The target is a hemerythrin-like domain-containing protein from Betaproteobacteria.

Target sequence: MVERTRISNWRTSMNASEILIGQHRDCDARFADAEQAARAHDWPAAEAAFAAMRGEMEDHFRLEEDRLFPAFEQASGMRAGPTAVMRAEHAQMRQLLDGMAQALAARDGDGFLAEADTLLILTQQHNMKEENILYPMCERSVPDLPRLLQGAGHAA

Starting binder sequence: SRFFRFFSAEDLRRFFEEFFSDERIKALIERMLRAIRKARSDPGSSPGEIERAKRNFRRRLDFLLQNSEDFVMFFVFAIEFERREEEERRR

Backbone model:
């Protein structure tokens, strides 16, 4: 057990990658819940699980788009680089989320799972680019990034 | 390499080969083609339903292809980032 973690506020002692990757894992878990419910044709459970999944993904996208990406762009000077790609991928992922919502409303299980399978692959690719390339660059460029991320207004 | 903490050229090649493994992308493509065949063979299907299935297939395929191209761009961005940081250290 690391003594420094016990002395400081543990949320402010986590590095930015730990915070953001944790959100990726939380989104992955909610995604799996939604897929499982849809495969079981438990439509009330699928709707609740999808709403939770979508909410967590959207909160994560907004944290990045409103806080992380602008801070990196300011610090690095790279405004038409990796963050522009990530914003475009977020738009693609939102279109797939819209397709999943439409499929649920229509009770179209095959359509929901096809959108979900596509979104799963895109999310895995998106997260690998962030976790292995973008987040390390952000940590090197942006001072006090963990505090910036926690100041994004996520007080419940 | 200079910036890539775990991306050597071999790591990058292995990353592309494993992550874009044909099996997962093939399975998704086959599922989407099956949806088109199902729409064509369904007596209740309209030409509009078949065309919608084709549009969905193209849309999803375009997303996968664009994402693959984005990996190449990300390695270019990582190299540019290292170059800029090196210049900043020299000032």
């Amino acid at each position: 057990m690391v003594e420094r973690t016990r002395i400081s506020n543990w949320r402010t002692s986590m590095n930015a990658s730990e915070i953001l990757i944790g959100q990726h894992r939380d989104c992955d878990a909610r995604f799996a819940d939604a897929e499982q419910a849809a495969r079981a044709h438990d439509w009330p459970a699928a709707e609740a699980a999808f709403a939770a999944m979508r909410g967590e993904m959207e909160d994560h996208f907004r944290l990045e788009e409103d806080r992380l990406f602008p801070a990196f762009e300011q610090a690095s000077g790279m405004r038409a680089g990796p963050t522009a790609v990530m914003r475009a991928e977020h738009a693609q992922m939102r279109q797939l989320l819209d397709g999943m919502a439409q499929a649920l409303a229509a009770r179209d299980g095959d359509g929901f799972l096809a959108e979900a399978d596509t979104l799963l692959i895109l999310t895995q690719q998106h997260n690998m680019k962030e976790e292995n390339i973008l987040y390390p660059m952000c940590e090197r460029s942006v001072p006090d990034l963990p505090r910036l991320l926690q100041g994004a207004g996520h007080a419940a | 390499s200079r910036f890539f903490r775990f991306f050597s050229a071999e790591d990058l090649r292995r990353f592309f080969e494993e992550f874009f493994s044909d099996e997962r992308i093939k399975a998704l493509i086959e599922r989407m083609l099956r949806a088109i065949r199902k729409a064509r063979s369904d007596p209740g299907s309209s030409p509009g339903e078949i065309e919608r299935a084709k549009r969905n297939f193209r849309r999803r395929l375009d997303f996968l292809l664009q994402n693959s191209e984005d990996f190449v761009m990300f390695f270019v961005f990582a190299i540019e980032f290292e170059r800029r940081e090196e210049e900043e250290r020299r000032r």

All structures and effects on binding described here were predicted by computation, not measured.

With the binder changed from F to H at position 20 and N to T at position 67, the complex was predicted to form about as readily as before. H20, in helix 2, gave up the phenylalanine's packing on target Q125. T67, in helix 4, still touched Q125 but lost the asparagine's contact with target L122 and its hydrogen bond to K129. These contacts seemed dispensable, and the starting design remained the reference.

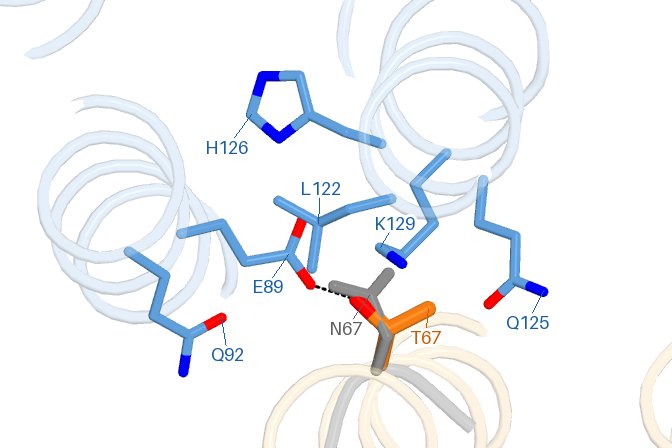
N to T at binder position 67 near target L122, Q125 and K129, with the old side chain gray, the new one orange and target residues blue. Dashes in these pictures mark polar contacts in a single prediction; the text follows the consensus of the predictions, so the two can differ.

Versus the reference, a variant with F to L at position 63 and F to M at position 74, both in helix 4, bound better in the prediction. L63 stayed against target Q92 and L96 while leaving Q95 and L122. M74 met the same target residues as the phenylalanine: P82, V85, M86, K129 and I133. A flexible methionine may have fitted this largely nonpolar patch more comfortably, though either change could have supplied the gain. This variant became the reference.

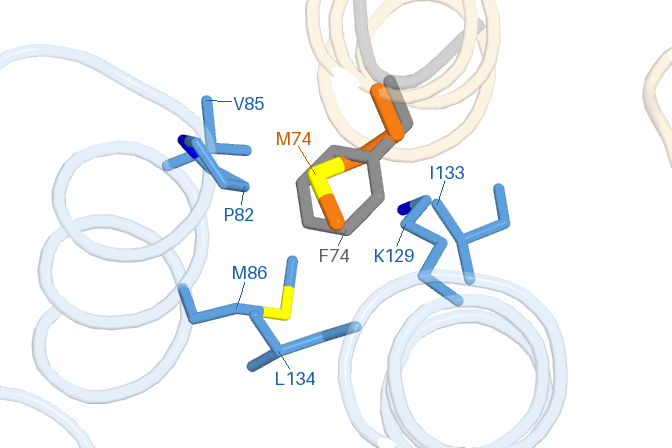
F to M at binder position 74, among target P82, V85, M86, K129 and I133.

After F to I at position 19, N to S at position 67 and F to E at position 81, the reference was expected to be roughly matched as a binder. I19 added target M128 to its contact with Q125, and S67 hydrogen-bonded to target Q125 and K129. E81, late in helix 4, traded packing on target F72 and R140 for a hydrogen bond to S141, while binder E82 lost its salt bridge to R140. Gains and losses may have cancelled, and the changes were set aside.

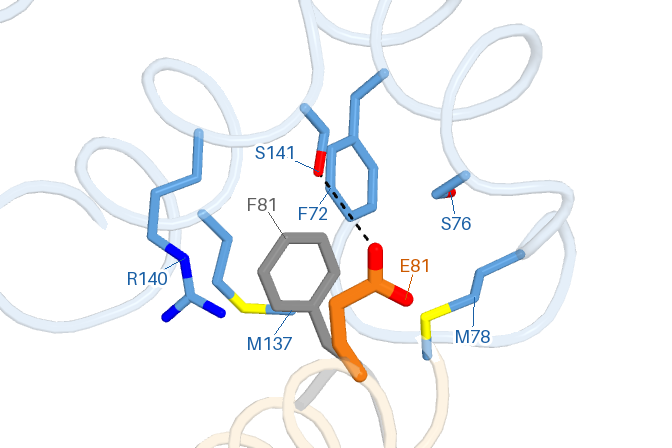
F to E at binder position 81, with target F72, M78, M137, R140 and S141.

There was reason to expect that R to S at position 60, E to K at position 80 and F to K at position 81 together made binding weaker. In helix 4, S60 hydrogen-bonded to target T118 but could not replace the arginine's salt bridge to E115, and K80 lost contact with target M78. K81 kept much of the ring's packing but put a positive charge beside target R140. Repulsion and the missing salt bridge were both plausible causes. The reference stood.

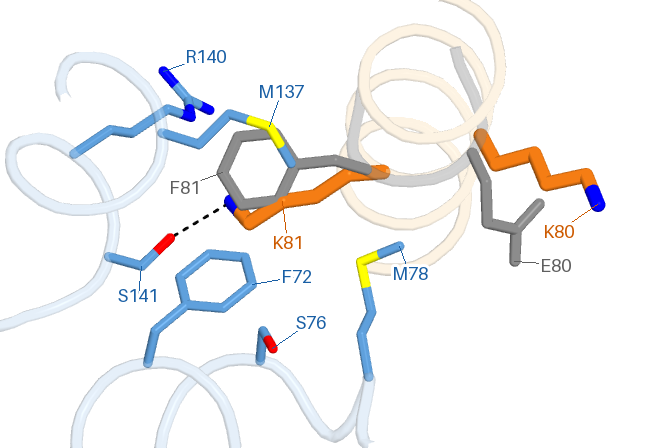
F to K at binder position 81 and E to K at position 80, near target M78, M137 and R140.

According to the prediction, the variant with L to R at position 28 and F to D at position 81 bound much like the reference. R28, in helix 3, still packed on target D117 and I121 and added salt bridges to D117 and E35. D81 held on to target M78 and M137 but lost F72 and R140. An acid at position 81 again appeared tolerable, perhaps because the target's nearby R140 is positive. Neither change was retained.

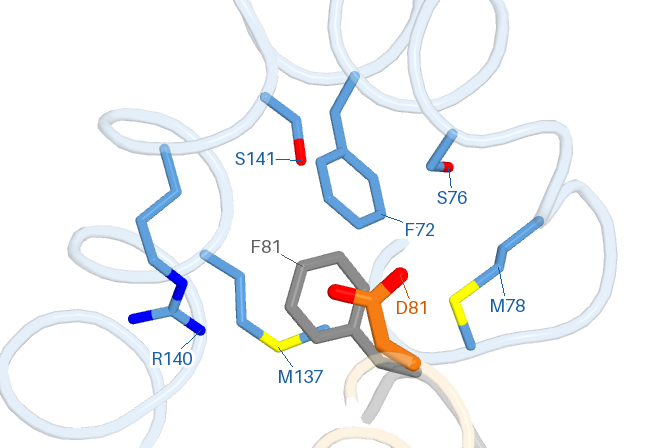
F to D at binder position 81, with target F72, M78, M137 and R140.

The next variant carried L to E at position 64 and R to Y at position 84, and its predicted binding was far weaker than that of the reference. L64, in helix 4, had packed on target I121 and L122; the glutamate hydrogen-bonded to Q125 instead, and binder I25 and L28 also left I121. Y84 exchanged the arginine's hydrogen bonds to the target backbone at S76 and G77 for one at A75, and lost M78. A charge beside nonpolar target residues may have been costly, but the changes were not separated, and both were dropped.

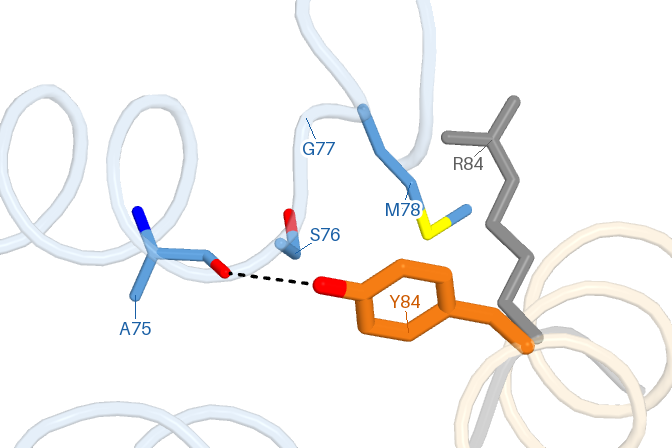
R to Y at binder position 84, beside target A75, S76, G77 and M78.

With L to K at position 64, D to E at position 70 and R to K at position 84, the complex was predicted to form far less readily. The binder could not be placed reliably, so the new contacts were unknown. D70, in helix 4, had rested on target V85 and K129, close to the like-charged E89. As in the previous variant, position 64 had become charged and R84 had been replaced, leaving both under suspicion. The reference was unchanged.

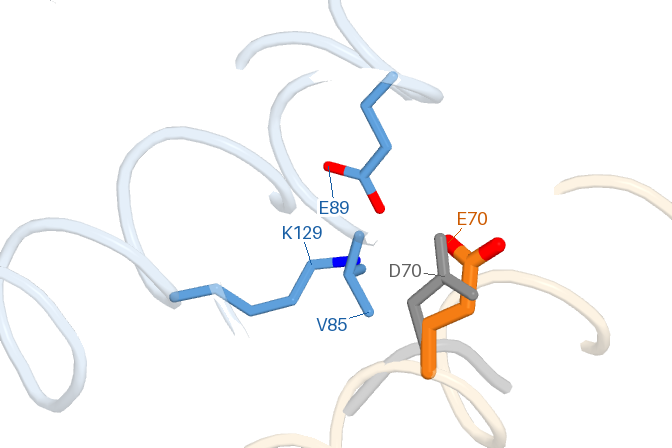
D to E at binder position 70, with target V85, E89 and K129.

Compared with the reference, F to M at position 4 and F to I at position 75 gave about equal predicted binding. Position 4, in helix 1, had no lasting target contact with either residue. In helix 4, I75 only grazed target I133, where the phenylalanine had packed, suggesting that this contact contributed little. The changes were not carried forward.

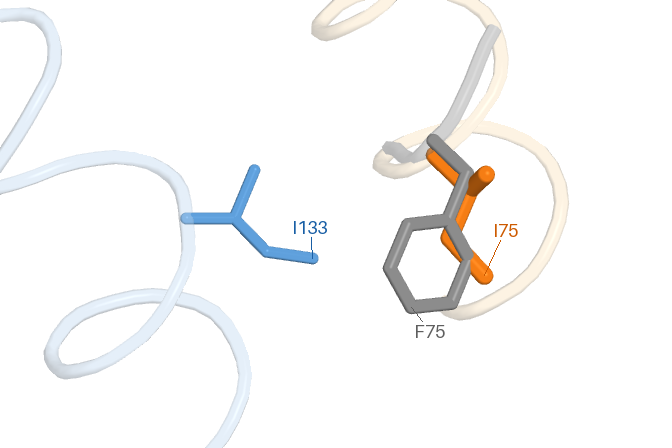
F to I at binder position 75, next to target I133.

After M to S at position 74 and F to L at position 77, the reference was expected to remain the better binder. S74 touched only target G81, abandoning the methionine's whole patch, and L77 lost the ring's packing on target M78, G81, P82 and V85. The binder shifted, and its R59 lost a salt bridge to target E115. Shrinking these helix 4 side chains probably removed an anchor, and the variant was discarded.

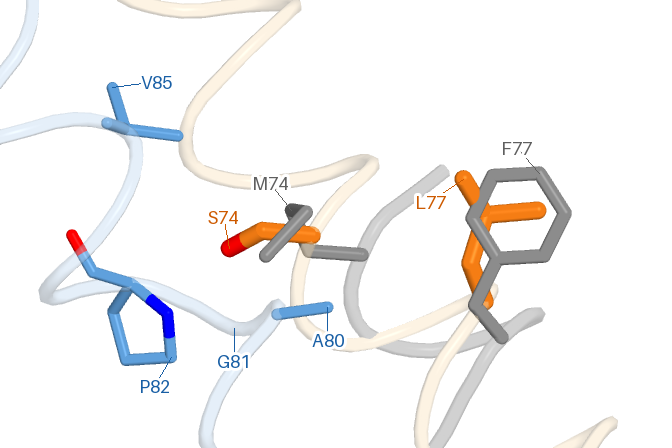
M to S at binder position 74 and F to L at position 77 near target G81, P82 and V85, with the old binder laid onto the new pose.

F to V at position 4 and F to M at position 71 were expected to make binding neither stronger nor weaker. V4 picked up packing on target P136 and M137. M71, in helix 4, kept target K129 but lost Q125, suggesting that a ring was not required there. The reference was kept.

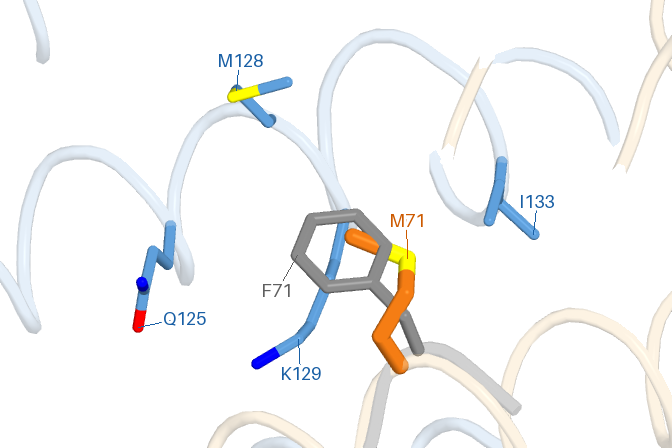
F to M at binder position 71, with target Q125, M128, K129 and I133.

According to the prediction, the variant with N to S at position 67 and F to A at position 71 bound better than the reference. S67 gave up packing on target L122 but hydrogen-bonded to Q125 as well as K129, and A71 still touched K129. Binder E18 and F19 gained contacts with target M128 and K129, respectively, so removing bulk may have let helix 2 settle closer. S67 had brought no gain in different company earlier, which hinted at a role for A71 or the pairing without proving it. This became the reference.

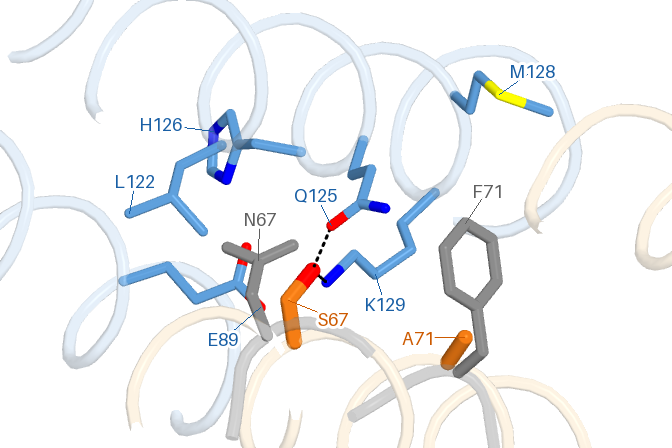
N to S at binder position 67 and F to A at position 71, near target L122, Q125, M128 and K129.

For D to N at position 11 and E to Q at position 18, both in helix 2, computed binding was on par with the reference. Position 11 stayed clear of the target, and Q18 packed on target M128 as the glutamate had. Neither negative charge seemed to matter much, and the changes were left out.

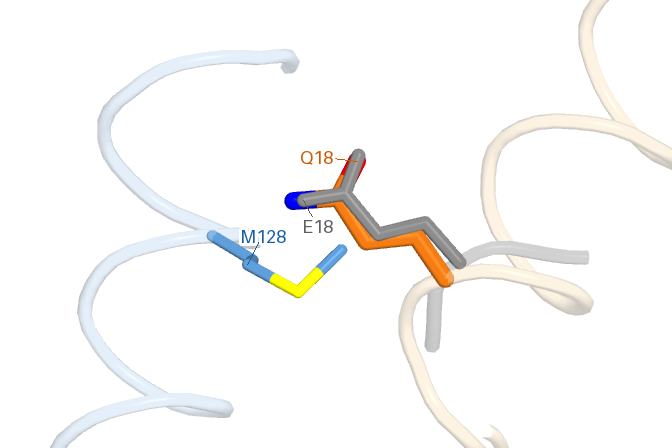
E to Q at binder position 18, against target M128.

With F to V at position 19, P to I at position 47 and L to F at position 64, the complex was predicted to form less readily. V19 kept target M128 but lost Q125 and K129, while position 47, in helix 4, remained out of contact. F64 packed on target I121 and Q125, though binder R24 and I25 came off I121. Since isoleucine had earlier been tolerated at position 19, valine may have been too small, although its effect was not isolated. The reference held.

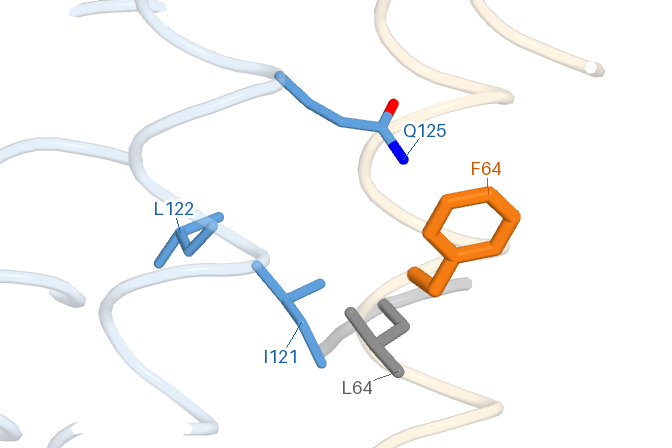
L to F at binder position 64, with target I121, L122 and Q125.

Versus the reference, a variant with F to E at position 4, E to Q at position 18 and L to F at position 64 was predicted to bind better. E4 made no lasting target contact, and F64 only brushed target I121 and Q125. Q18 added a hydrogen bond to target N132, and binder R84 regained one to the backbone of target S76. Those bonds may have helped, but Q18 and F64 had each appeared in variants that did not improve, so the contacts did not settle the cause. All three changes entered the reference.

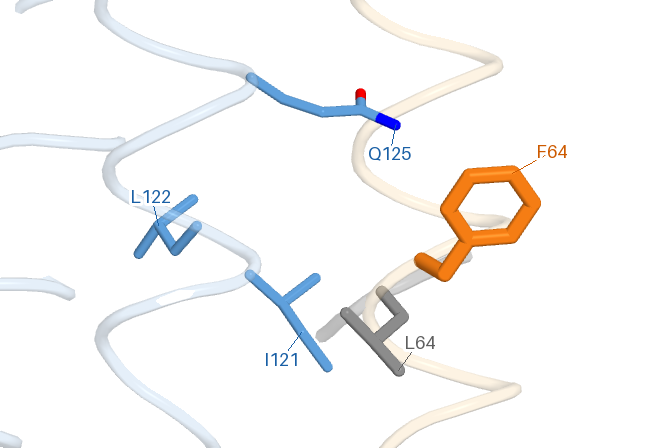
L to F at binder position 64, near target I121, L122 and Q125.

After S to Y at position 68 and E to L at position 85, both in helix 4, the reference was expected to stay ahead as a binder. S68 had hydrogen-bonded to target Q125, which the bulky tyrosine hardly touched. L85 could not replace the glutamate's salt bridge to target R140. Either lost polar contact could have explained the decline, and neither change was kept.

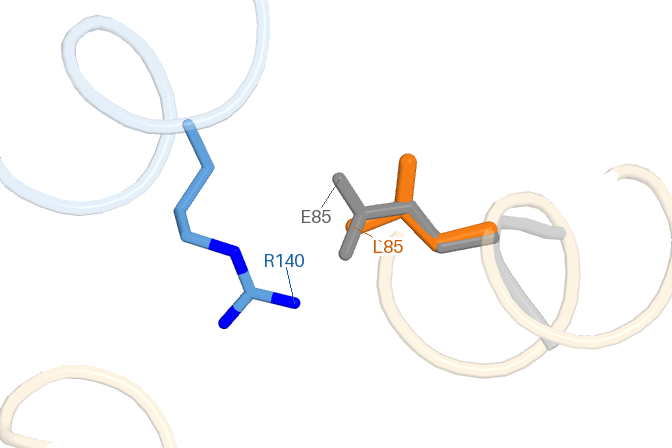
E to L at binder position 85, beside target R140.

The best design overall was therefore the last reference, carrying E4, Q18, L63, F64, S67, A71 and M74. It had a confidently modelled interface and was predicted to bind far better than the start.

Final binder sequence: SRFERFFSAEDLRRFFEQFFSDERIKALIERMLRAIRKARSDPGSSPGEIERAKRNFRRRLDLFLQSSEDAVMMFVFAIEFERREEEERRR

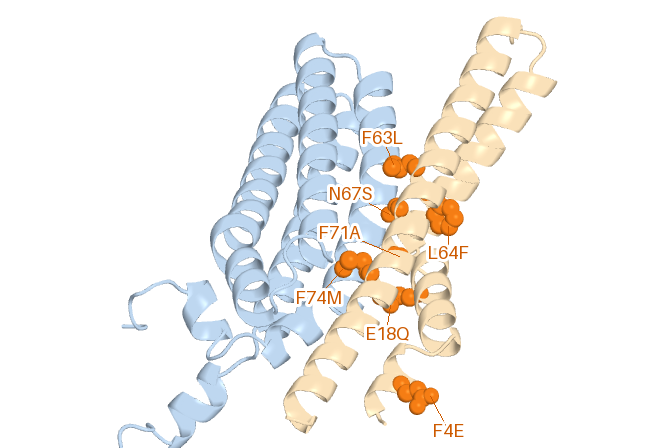
The whole final complex, with the target pale blue, the binder pale orange and side chains that differ from the start as orange spheres.

The predictions favored an interface carried mainly by binder helix 4. They supported sizeable nonpolar side chains on the target patch around M78, P82, V85, M86 and I133, supplied by binder M74 and F77, and leucine at position 63 near target T118 and L122. Against target Q125 and K129, they favored small residues: hydrogen-bonding serines at binder positions 67 and 68 and alanine at 71, with a large hydrophobic residue at 19 covering target M128. The favored design also paired binder E82 and E85 with target R140, R59 with target E115 and R31 with target D117, while its R60 hydrogen-bonded to target T118 and its R84 to the target backbone at S76.

Binder positions 4, 11, 20 and 75 looked permissive, and 81 accepted acids without gain. The predictions argued against a charge at binder position 64, lysine at 81, shrinking 74 and 77 together, valine at 19, and replacing R60, S68, R84 or E85, though each of these cautions came from variants with several changes.